# Reading a minibinder interface on a PEP-CTERM protein

The target, a PEP-CTERM protein-sorting domain-containing protein from Rubrivivax gelatinosus: MKTKTAMALAAAAWAALPAQATVQVVDFDRLVASTVLDKPFGAGDRLVLDSFAAGQRGRLEQTITFTVDSPLQIDGRANWSVLPRGSRLYRVDIDLLGADGELVLSDSFAGRAAGLANSVLAGALGPGTYTLRATGWGGRDASLDLSVAFAVPEPASAAMMAAGLGLLTLLAARRRRQR

The starting design, a 67-residue minibinder: QEEEESPEEFIERFFRFKRQLLFFLRRLREDKDDPEVWREFFELFAENGDNPKFEKLFQKFRKALNQ

Co-folded model of the target and the binder:
């Protein structure tokens, strides 16, 4: 407990940190399933999808609709089995859709290790309503693991903006900033 | 506050355990009479099966075995 020696000062520092991270777990047992999460996500929270469609075969299409009430960075990671004779999920695609159904982010394949295929879903979100959509084709016992971490936007974006401002000063102090 | 498992640690442990169960499910579907596979499964269950946070996952596994 790092706050043990500075209780009075820790009150201010404690207010600056998330009081408690929330993990919201969605548990689907069918290939086609949808849910809406009522509690918004904030910094430090996580969204977890545990998908396991025992004995079922066919198209997988699963959605989770949720809200974000502040600017956030997300780091999502998905994995599924690709073992010979053990692989039960193919053509996996993880999309994040906005309120109007427009594609906001899509996953990038991150390779295979130890019989698991992996993909990454990363990017910045503004406040709003989003739908996480997982699609694929499941063999018997299709399984998909997905975890999305929500965090404050990274300082690296600020550093890149500072570099862009340096360039803008060179261009006679226009209000242009790096795209 | 006593020892807290971080969300990352919990999620990693949960999915690792799920992958082990799915590995055993596949082996048991191929040869449900293999006593070595059952012994390995019960050892996994003894190490992890007393965790109430994983109860729903165990129920899914049991349901899958009956299919």
């Amino acid at each position: 407990m790092k706050t043990k020696t500075a209780m009075a000062l820790a009150a201010a520092a404690w207010a600056a940190l998330p009081a408690q991270a929330t993990v919201q777990v969605v548990d689907f047992d069918r290939l086609v399933a949808s849910t809406v999460l009522d509690k918004p996500f904030g910094a430090g929270d996580r969204l977890v999808l545990d998908s396991f469609a025992a004995g079922q075969r066919g198209r997988l299409e699963q959605t989770i609709t949720f809200t974000v009430d502040s600017p956030l960075q997300i780091d999502g990671r998905a994995n599924w089995s690709v073992l010979p004779r053990g692989s039960r999920l193919y053509r996996v695609d993880i999309d994040l859709l906005g309120a109007d159904g427009e594609l906001v982010l899509s996953d990038s394949f991150a390779g295979r290790a130890a019989g698991l295929a992996n993909s990454v879903l990363a990017g910045a979100l503004g406040p709003g309503t989003y739908t996480l959509r997982a699609t694929g084709w499941g063999g018997r016992d299709a399984s998909l693991d997905l975890s999305v971490a929500f965090a404050v936007p990274e300082p690296a974006s600020a550093a890149m903006m500072a570099a862009g401002l340096g360039l803008l000063t060179l261009l006679a102090a226009r209000r242009r900033r790096q795209r | 506050q006593e020892e807290e498992e971080s969300p990352e640690e919990f999620i990693e442990r949960f999915f690792r355990f799920k992958r082990q169960l799915l590995f055993f499910l596949r082996r048991l579907r191929e040869d449900k009479d293999d006593p070595e596979v059952w012994r390995e499964f019960f050892e996994l269950f003894a190490e992890n099966g007393d965790n109430p946070k994983f109860e729903k996952l165990f129920q899914k596994f049991r349901k899958a075995l009956n299919q």

The site lay mostly on the target's strands, where hydrophobic Val23, Val25, Val48 and Phe52 mingled with acidic Asp27, Asp50 and Asp145. Loops added Gly86, Ser87, Arg140 and Asp141. The binder met this surface with its first and third helices.

All structures and outcomes here were computed, with a model's interface score standing in for binding measurements. Each candidate was built on the reference, the best design up to that point.

## 1. F15N+R26N

Binder Phe15 rested on target Val48, Asp145 and Leu146, while binder Arg26 lay against target Arg85 and hydrogen-bonded to its backbone. The candidate was inferior by the score. Asn15 only grazed Asp145, and Asn26 the loop around Arg85. Both shorter side chains probably covered too little surface, though their effects could not be separated.

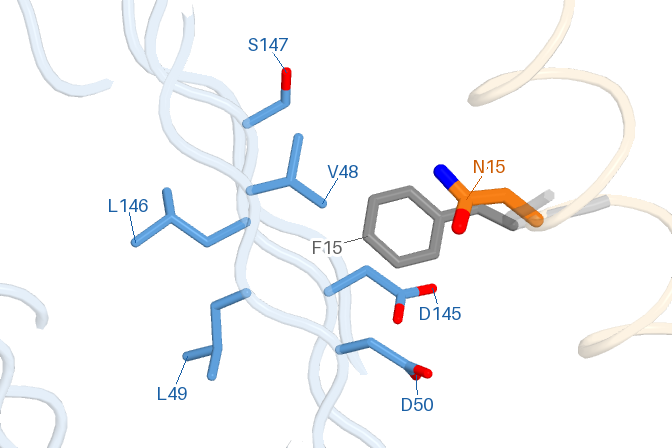
F15N near target Val48, Asp145 and Leu146, with the old side chain gray, the new one orange and target residues blue. In every panel, a dashed line is a polar contact in that particular model; the description keeps to bonds found in a majority of the models.

## 2. F15L

Here only binder Phe15 changed, trading its ring over target Val48, Asp145 and Leu146 for an aliphatic side chain. The score found this inferior. Leu15 kept only Asp145, suggesting that the position needed the ring's reach as well as hydrophobicity.

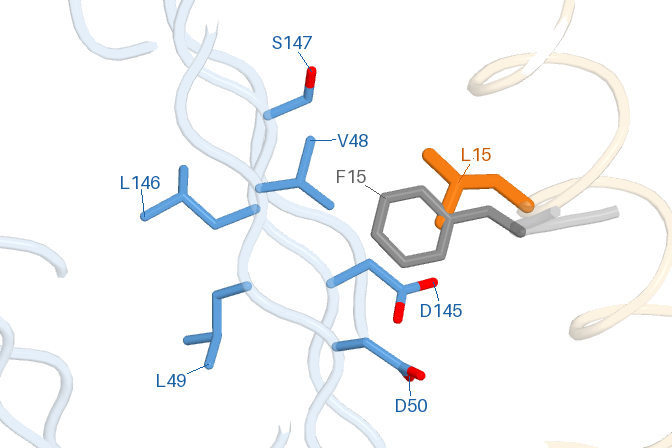
F15L beside target Val48, Asp145 and Leu146.

## 3. R29W

Binder Arg29 formed a salt bridge with target Asp141 but also lay against the like charge of target Arg140. The candidate scored about level with the reference. The pose shifted, and Trp29 leaned on target Gly86, Arg140 and Asp141. Losing both an attraction and a repulsion may have been an even trade.

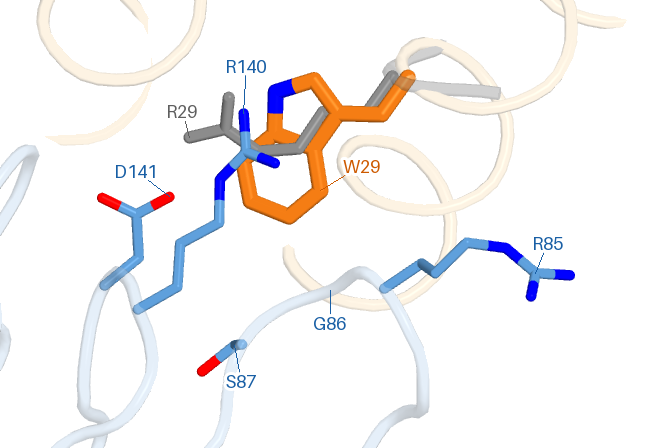
R29W near target Gly86, Arg140 and Asp141, with the old binder laid onto the new pose.

## 4. F14H

Binder Phe14 lay against target Asp50. With histidine there, the score was essentially unchanged. His14 hydrogen-bonded to Asp50, but several packing contacts elsewhere disappeared, perhaps offsetting that gain.

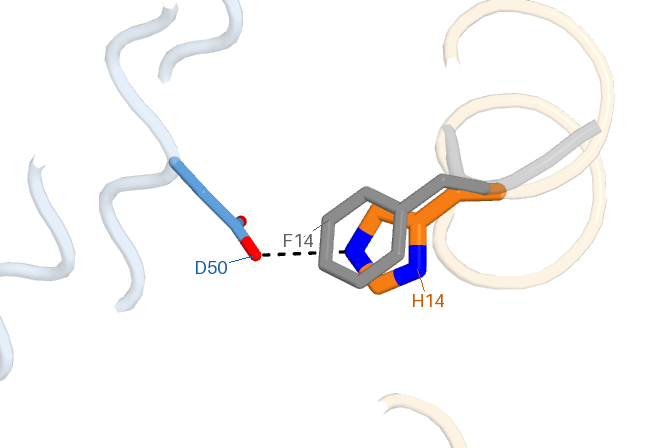
F14H next to target Asp50.

## 5. F15Y+K56R

This candidate added a hydroxyl to binder Phe15, over target Val48, Asp145 and Leu146, and replaced binder Lys56, which paired with target Asp27. It proved inferior by the score.

Tyr15 hydrogen-bonded to the backbone of target Leu49 and Leu146, and Arg56 bridged target Asp27 and Asp29. However, the ring left Val48, and binder Arg19 lost its salt bridge to Asp145. All three replacements of Phe15 had given up Val48, a plausible common cost.

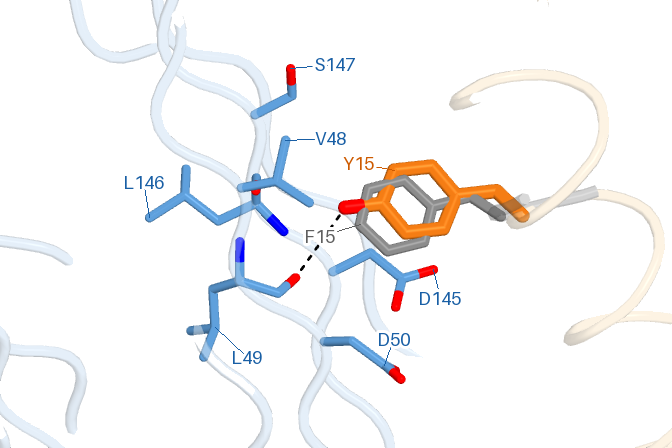
F15Y among target Val48, Leu49, Asp145 and Leu146.

## 6. R26P

Binder Arg26, in the first helix, touched target Arg85 and hydrogen-bonded to its backbone. Proline was superior by the score, and R26P entered the reference.

Pro26 nestled against target Arg85 and Gly86, while binder Lys63 and Gln67 reached target Ala54 and Gly55. Proline usually strains a helix, but here it may have fitted the loop more closely while removing a positive charge near Arg85.

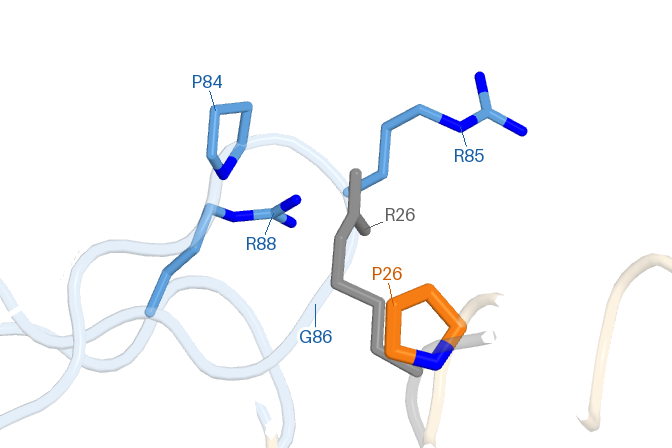
R26P beside target Pro84, Arg85 and Gly86.

## 7. F24Y

Binder Phe24, also in the first helix, had no lasting contact with the target. By the score, tyrosine was inferior. Tyr24 made no steady contact either, yet the new contacts with target Ala54 and Gly55 vanished. Any effect was presumably indirect, through the binder's own packing.

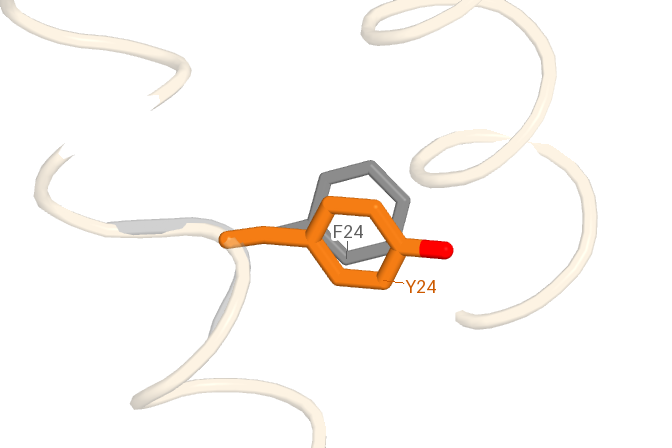
F24Y, with no target residue close enough to be drawn.

## 8. F14L+K60N

Binder Phe14 rested on target Asp50. Binder Lys60 paired with target Asp27, hydrogen-bonded to the backbone of target Phe28 and touched target Phe52. The pair of substitutions came out inferior. Leu14 hardly reached Asp50, and Asn60 retained only Phe52. Losing either the ring or the long, charged side chain could have been responsible.

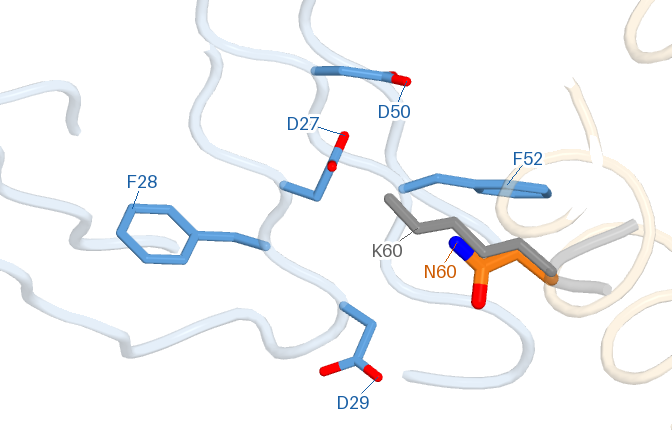
K60N near target Asp27, Phe28 and Phe52.

## 9. F61Y+A64G

In the third helix, binder Phe61 brushed target Phe52, and binder Ala64 sat on target Phe52 and Ala54. This candidate was far inferior by the score.

Tyr61 settled against Phe52, but Gly64 scarcely met Ala54, and binder Lys63 and Gln67 lost their hold on the target. Glycine removes a methyl group and tends to loosen helices, making it a likely contributor, although it was not tested alone.

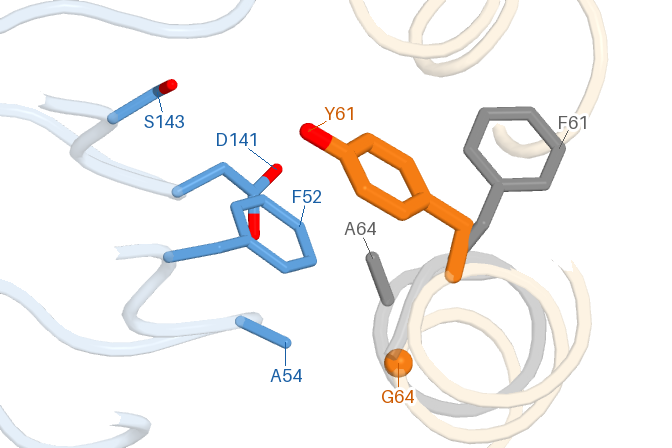
A64G and F61Y near target Phe52 and Ala54.

## 10. L25Y+P26F

Binder Leu25 touched target Asp141, and binder Pro26 lay on target Arg85 and Gly86. The score rated the candidate superior, and both substitutions were carried forward.

Tyr25 spanned target Phe52, Ala54 and Asp141, hydrogen-bonding to the last, while Phe26 covered target Gly86, Ser87 and Asp141. Farther along the helix, binder Phe10 and Phe14 gained target Val23 and Val48. Together the two rings seem to have filled the loop end of the site better, with tyrosine suiting its mix of nonpolar and acidic groups.

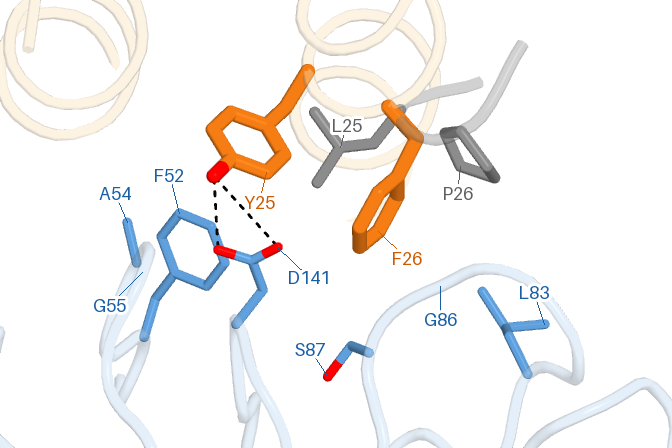
P26F and L25Y among target Phe52, Ala54, Gly86, Ser87 and Asp141.

## 11. I11V

Binder Ile11 sat against target Val23, Arg46 and Val48. Valine left the score about where it was, so the reference stood. Val11 kept all three partners, suggesting that the extra carbon contributed little.

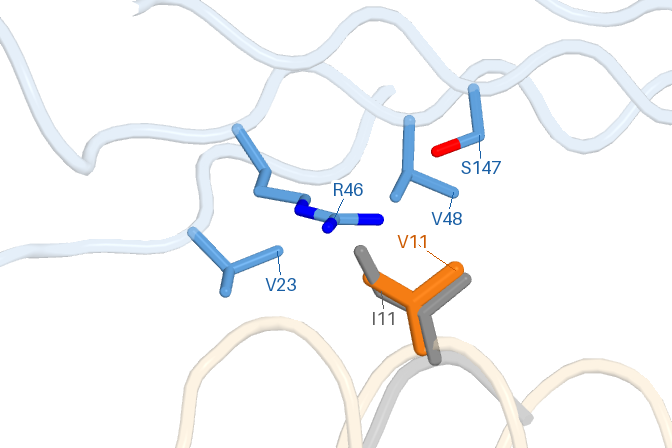
I11V beside target Val23, Arg46 and Val48.

## 12. E8V+K53T

In the reference, binder Glu8 only skimmed target Arg46, and binder Lys53 rested on target Val25. The result was comparable by the score. Val8 and Thr53 made the same contacts, so neither charge appeared essential.

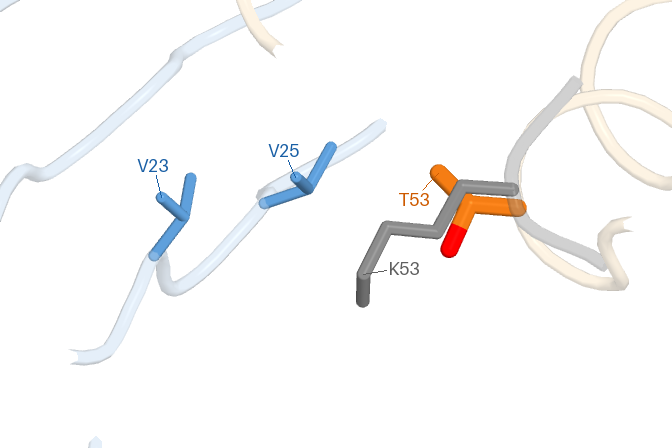
K53T near target Val23 and Val25.

## 13. E2L+K18Y

Binder Glu2 lay in a loop with no steady target contact. Binder Lys18 formed salt bridges with target Asp50 and Asp145, and hydrogen bonds to target Ser143 and the backbone of target Ser51 and Leu144. The score placed this candidate far below the reference.

Leu2 stayed off the interface. Tyr18 still touched both aspartates, but of the polar bonds it kept only the one to Ser51. Removing a positive charge from between two carboxylates was the likelier cause.

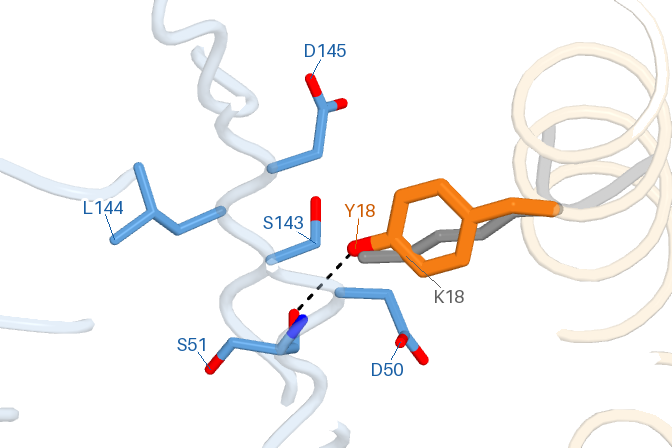
K18Y among target Asp50, Ser51, Ser143, Leu144 and Asp145.

## 14. F10Y

Binder Phe10 lay on target Val23. Adding a hydroxyl gave an inferior score. Tyr10 had no stable target contact, and binder Phe14 and Lys53 came away from target Val48 and Val25. The polar tip probably suited this valine patch poorly.

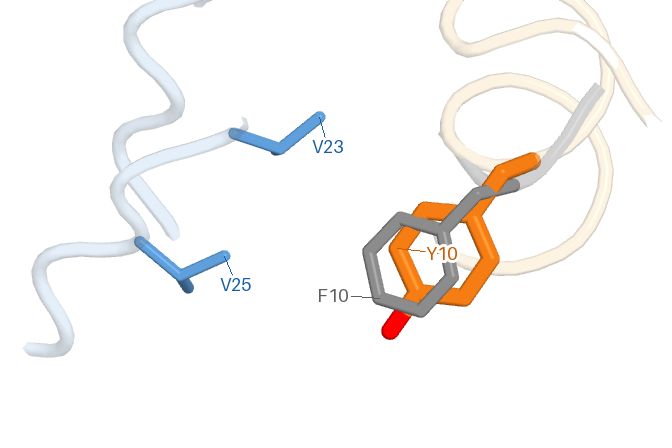
F10Y near target Val23 and Val25.

## 15. I11V+F45G

Binder Ile11 touched target Val23, Arg46 and Val48, whereas binder Phe45, in the second helix, had no steady target contact. This combination was superior by the score and became the reference.

Val11 kept Arg46 and Val48, and Gly45 stayed off the interface. Since I11V alone had been neutral, the gain pointed to F45G or the pairing, but the contacts did not explain it.

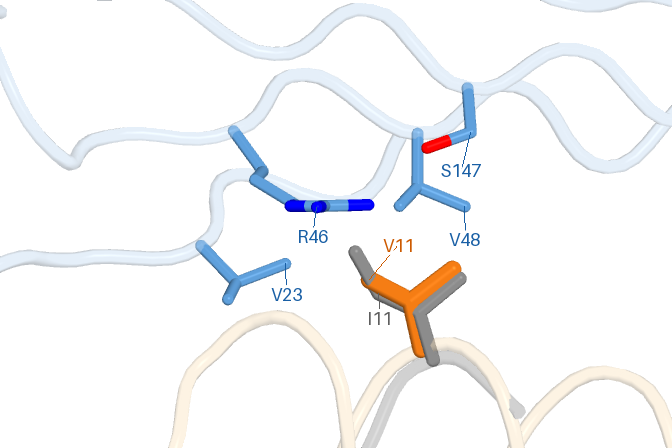
I11V near target Val23, Arg46 and Val48.

## What this target wants

Candidate 15 was the best overall, carrying I11V, L25Y, R26F and F45G relative to the start. It was far superior to the starting design by the score, and its interface was predicted with confidence.

The final sequence: QEEEESPEEFVERFFRFKRQLLFFYFRLREDKDDPEVWREFFELGAENGDNPKFEKLFQKFRKALNQ

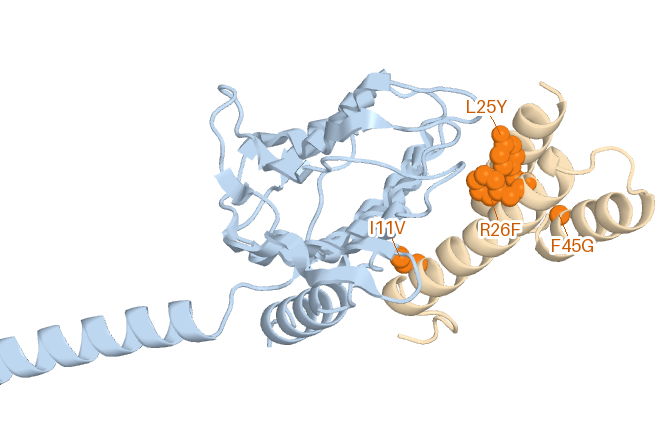
The final complex, with the target pale blue, the binder pale orange and side chains that differ from the start as orange spheres.

The predictions favored a first helix that matched each part of the site in turn. Over the target's valines, they preferred phenylalanine at binder positions 10 and 15, with isoleucine or valine at 11 and a ring at 14. In the middle, they favored Lys18 between target Asp50 and Asp145. At the loop end, they favored Tyr25 and Phe26 together around target Asp141, with Leu22 against target Phe52. Positions 8, 29 and 53 tolerated the changes tried.

The predictions argued against shrinking Phe15 or adding a hydroxyl to Phe10 or Phe24. On evidence from paired substitutions, they also favored keeping the Lys18 charge and the third helix's Lys60, Phe61 and Ala64.